Nanobody variants against the Enterococcus arginine repressor

Target, the arginine repressor from Enterococcus: MRKAQRHQVIKDLIHQESIHTQEELLGRLKELGVDATQATISRDIRDLKIVKTPDLNGENRFVLFQEMTVPSEEKQAASLNQLIQEHVTKVDTAQFLTILHTLPNNAQLLAAALDEYTLEQKVATLAGFDTIVIITKSVEDAEELAEFFLSRL

Starting nanobody, numbered sequentially along the chain: ELQLVESGGGLVQAGGSLTVSCAASGFTLSDFDIGWSRQAPGKERELVAGIYTGGRTFYADTVKGRFTISRDNAKNTLYLQMNSLKPEDTAMYYCARFRPGRGPRAESIQYWGQGTQVTVSG

Every structure, gain, loss and unchanged result below was computed rather than measured.

1. With R99Y, binding was expected to fall far below that of the starting nanobody, the first working design. R99, in the binder's CDR3, had only grazed target E120, yet the candidate could not be placed reliably on the target. So slight a contact did not explain the loss.

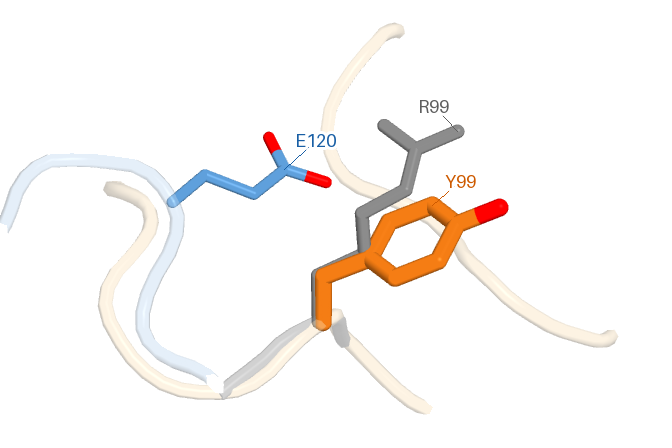
R99Y overlaid on the earlier pose near target E120, with the old side chain gray, the new one orange and target residues blue. In every panel, a dashed line is a polar contact in that particular model; the discussion ignores those that don't recur across predictions.

2. The G101F candidate lost much of its predicted affinity. The backbone of this CDR3 glycine had hydrogen-bonded to target Q121, and with phenylalanine no dependable binding arrangement emerged. The loop probably lacked room for a bulky ring.

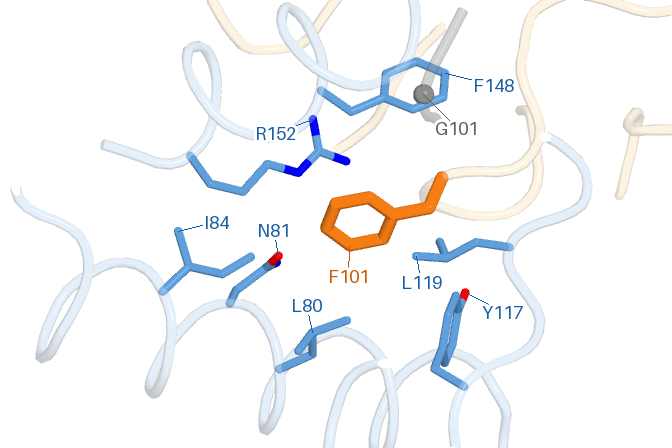
G101F with target L80, N81, I84, Y117, L119, F148 and R152.

3. After R102F, computed affinity held, and the working design stayed unchanged. The CDR3 arginine had formed salt bridges with target E120, D141 and E144. Phenylalanine instead lay against target E120 and Q121, while binder G103 gained a backbone hydrogen bond to target E144. These contacts may have offset the lost charge pairing.

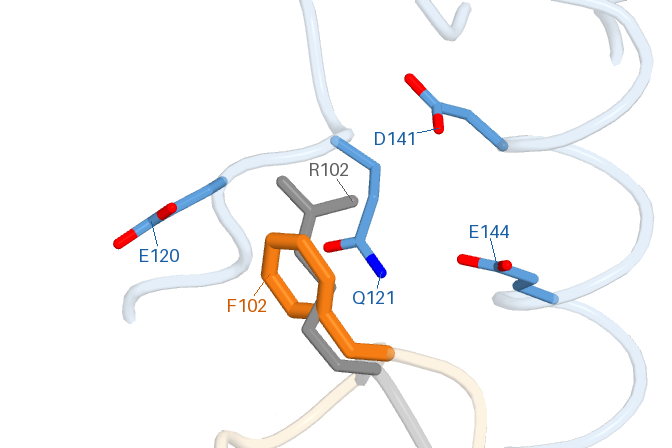
R102F with target E120, Q121, D141 and E144.

4. The R97E candidate was predicted to bind far worse. R97 in CDR3 had formed salt bridges with E73 and E74 on a target helix. The reversal left no credible complex, presumably because glutamate repelled those same acids.

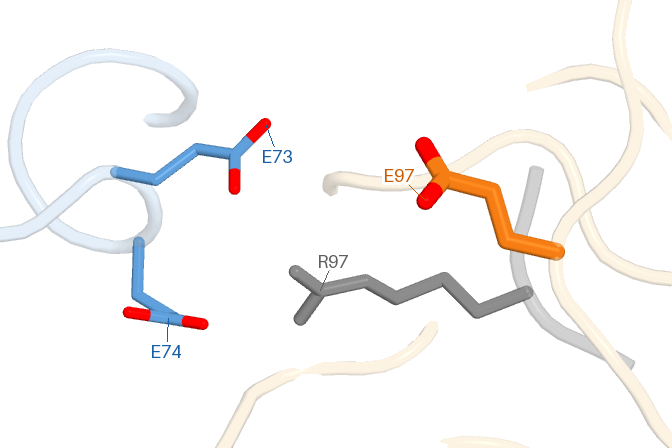
R97E overlaid on the earlier pose near target E73 and E74.

5. Once P100E was introduced, binding was expected to decrease relative to the working design. The CDR3 proline had rested against target Y117, whereas glutamate met target F148. Losing the tyrosine contact, or bringing negative charge to an acidic surface, could have been responsible.

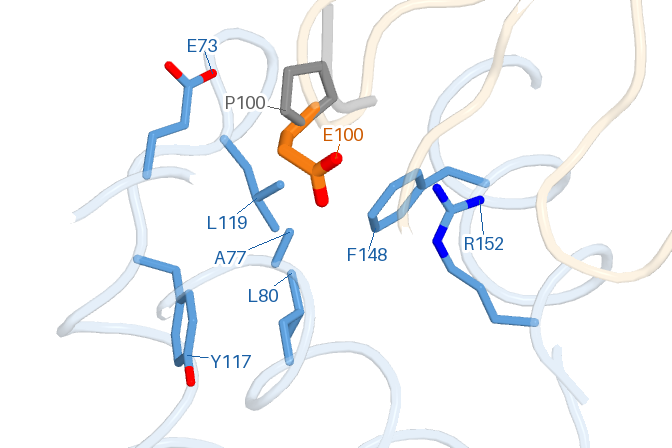
P100E amid target residues including Y117, L119 and F148.

6. The candidate combining F32L, R56L and G101R lost predicted affinity heavily. Binder F32 had contacted target E73, E74 and A77, binder R56 had paired with target E147, and binder G101 had bonded to target Q121. No reliable complex remained, and the loss could not be assigned to any one substitution.

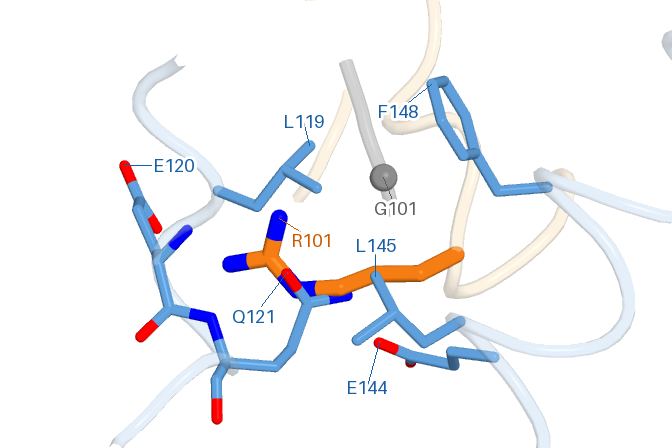
G101R overlaid on the earlier pose near target residues including E120, Q121 and E144.

7. As a result of F32V, computed affinity dropped steeply. The CDR1 ring had covered target E73, E74 and A77, and with valine the binder's placement became uncertain. A short, branched side chain probably could not span that stretch of helix.

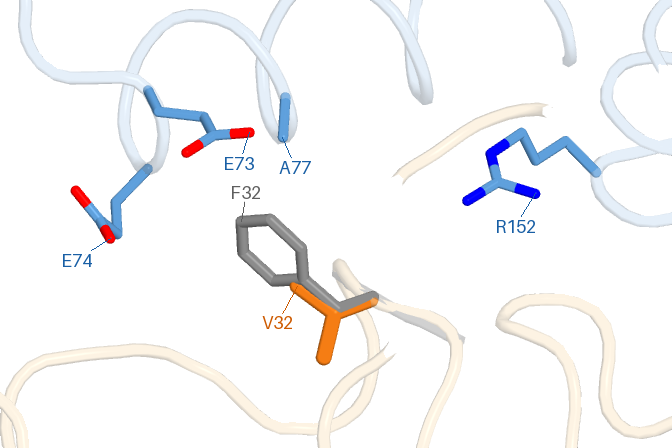
F32V overlaid on the earlier pose near target E73, E74, A77 and R152.

8. For T53E, the prediction was far weaker binding. T53 in CDR2 had leaned on target R152 and hydrogen-bonded to it. Although glutamate can pair with arginine, no trustworthy complex emerged, suggesting that a longer, charged side chain fitted poorly here.

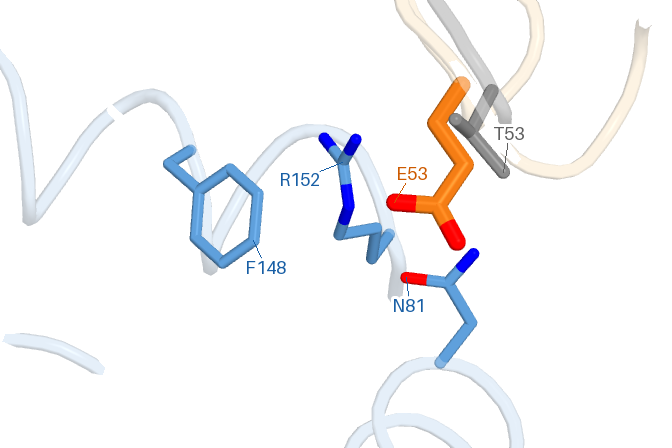
T53E overlaid on the earlier pose near target N81, F148 and R152.

9. With D31V, binding was expected to increase, and this candidate became the working design. The CDR1 aspartate had touched target A78; valine also reached target E74 and A77 and kept the backbone hydrogen bond to target N81. A nonpolar group plausibly suited these alanines and removed repulsion near the glutamate. Binder T28 gained hydrogen bonds to target E74, while binder F27 and R97 lost their hold on it and binder Q110 released target E73.

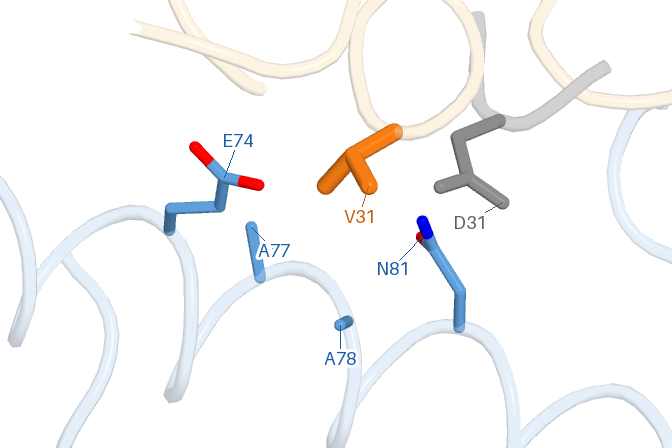
D31V with target E74, A77, A78 and N81.

10. The Y52T candidate suffered a large loss of predicted affinity. Both tyrosine and threonine at this CDR2 position touched target S151, and binder Q110 even regained its hydrogen bond to target E73. The contacts did not explain the drop, though the ring's bulk may have mattered.

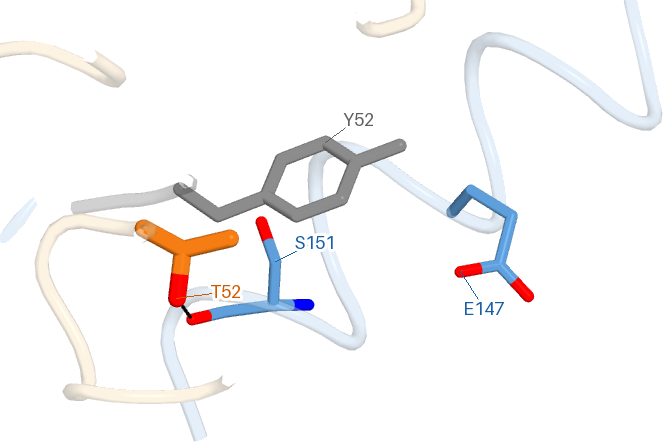
Y52T with target E147 and S151.

11. As a result of T53V, R99Y and G103R together, computed affinity increased, and all three entered the working design. Binder V53 gave up the hydrogen bond to target R152 but nestled against both R152 and target N81. Binder R103 kept the backbone bond to target E144 and added salt bridges to target E140 and E147, as binder R56 lost its own to E147. Binder Y99 made no lasting contact, whereas R99 had by then paired with target E120. Since R99Y alone had fared badly, the other substitutions may have supplied the gain, but neither was tested singly.

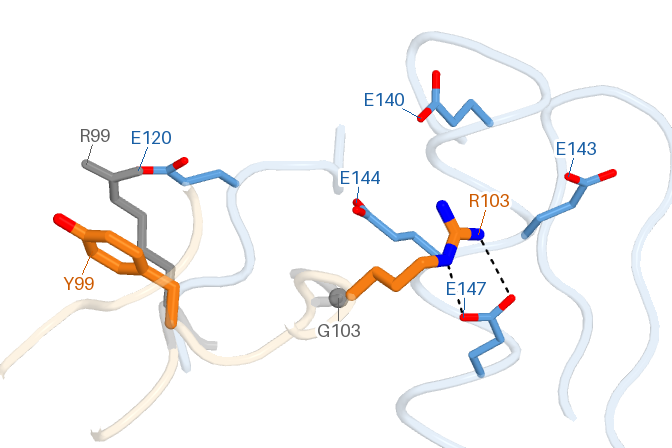
G103R and R99Y with target E120, E140, E143, E144 and E147.

12. The candidate carrying F27D, D33V and R102L was predicted to bind far worse. Binder F27 had only brushed target E74, but binder D33 had paired with target R152, and binder R102 with target E120, D141 and E144. No convincing complex was found. Given the earlier tolerance of R102F, losing D33 was a reasonable suspect, although the effects could not be separated.

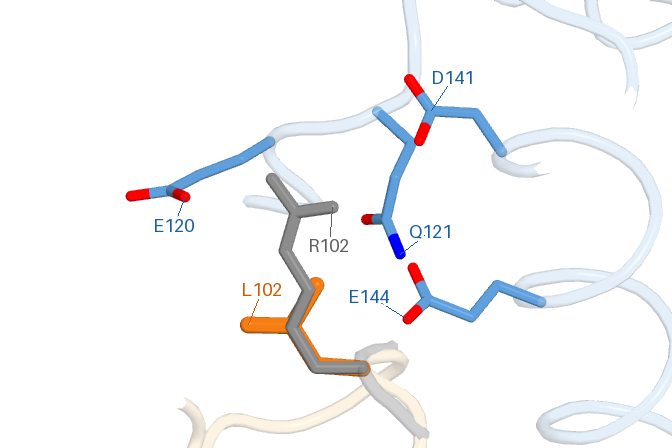
R102L overlaid on the earlier pose near target E120, Q121, D141 and E144.

13. Once P100S was made, binding was expected to stay level with the working design, which kept its proline. Serine preserved the contact with target Y117 and added a hydrogen bond to it. Set beside P100E, this suggested that a small, uncharged residue mattered more than proline's rigidity.

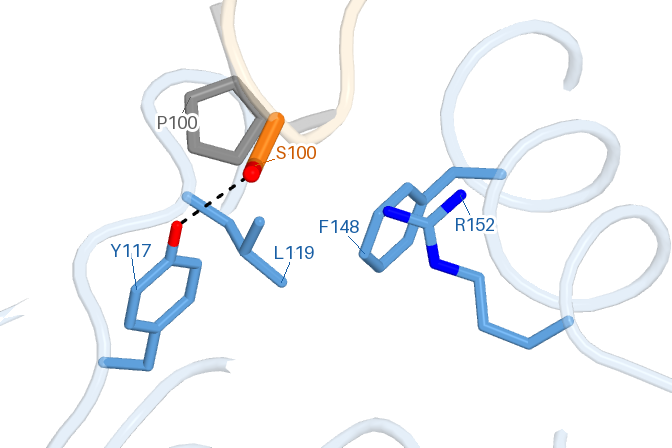
P100S with target Y117, L119, F148 and R152.

14. The R103D candidate lost predicted affinity. Aspartate retained the contacts with target E144 but not the salt bridges to target E140 and E147. The binder shifted, and its R56 paired with target E147 again. Repulsion among the clustered acids probably outweighed that recovery.

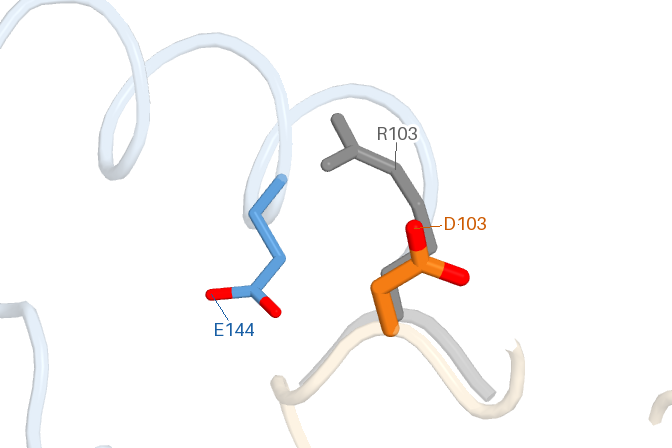
R103D near target E144, with the old binder overlaid on the new pose.

15. As a result of F58L, computed affinity rose, and the substitution joined the working design. Neither phenylalanine nor leucine at this CDR2 position touched the target consistently, so the contacts offered no explanation. An indirect effect on the loop's shape was possible.

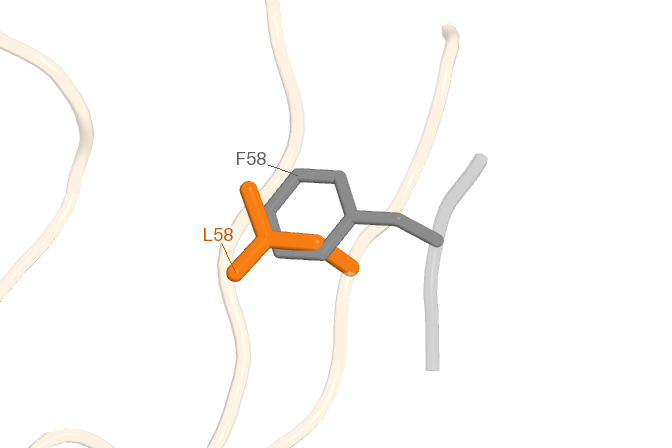
F58L, with no target residue near enough to be drawn.

16. For T28R, R102Q and R103H together, the prediction was much weaker binding. The binder moved: its residue 28 traded hydrogen bonds with target E74 for contact with target E144, and its residue 103 went the opposite way. Binder Q102 held no stable contact, and binder V31 and V53 lost some of their packing. Removing both CDR3 arginines may have freed the loop from its acidic patch, though T28R could also have contributed.

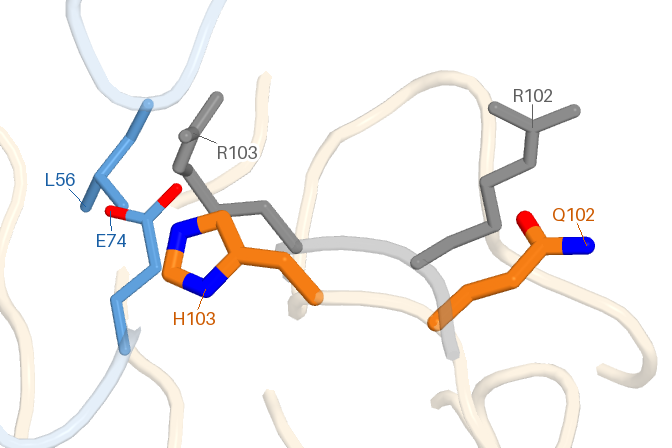
R102Q and R103H with target L56 and E74, the old binder overlaid on the new pose.

17. With R103Y, binding was expected to remain about the same, and the working design kept arginine. Tyrosine preserved the backbone bond to target E144 and lay against target E144 and E147, while binder R56 took over the salt bridge to E147. That exchange may have compensated for the missing charge.

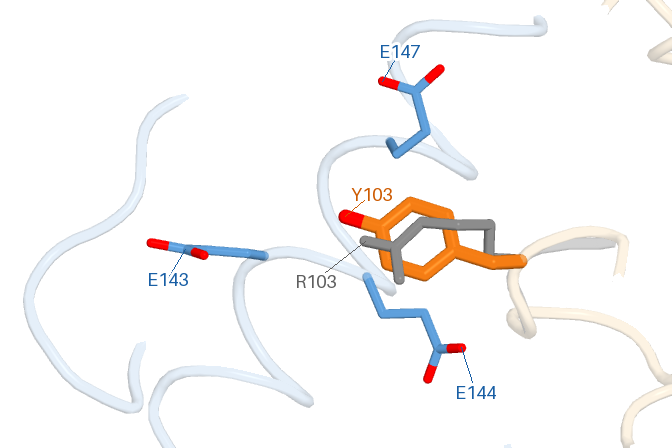
R103Y with target E143, E144 and E147.

The best design overall was candidate 15, carrying D31V, T53V, F58L, R99Y and G103R. Its interface was modelled with confidence, and it was predicted to bind far better than the starting nanobody.

Final sequence: ELQLVESGGGLVQAGGSLTVSCAASGFTLSVFDIGWSRQAPGKERELVAGIYVGGRTLYADTVKGRFTISRDNAKNTLYLQMNSLKPEDTAMYYCARFYPGRRPRAESIQYWGQGTQVTVSG

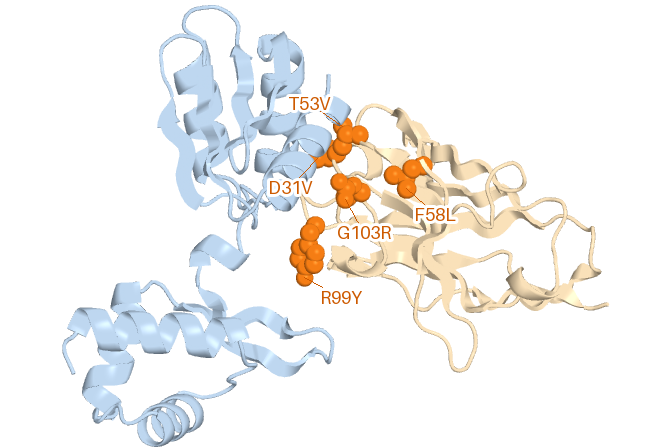
The final complex, with the target pale blue, the binder pale orange and side chains that differ from the start as orange spheres.

The predictions favored a binder that met this largely acidic site with positive charge and close packing. Along the target's E73 to N81 helix, they preferred nonpolar valine at binder position 31, an aromatic ring at 32 and arginine at 97, with binder T28 supplying hydrogen bonds. Around target S151 and R152, they favored tyrosine at binder position 52 and a compact, uncharged residue at 53, supported by a salt bridge from binder D33 and a backbone bond from binder G54. Away from the interface, leucine was preferred at binder position 58.

In CDR3, the predictions favored proline or serine at 100, glycine at 101, and arginines at 102 and 103 facing the target's acids, although an aromatic residue served about as well at either position when tried singly. They disfavored acidic side chains at binder positions 31, 53, 97, 100 and 103, bulk at 101, and small replacements for the rings at 32 and 52.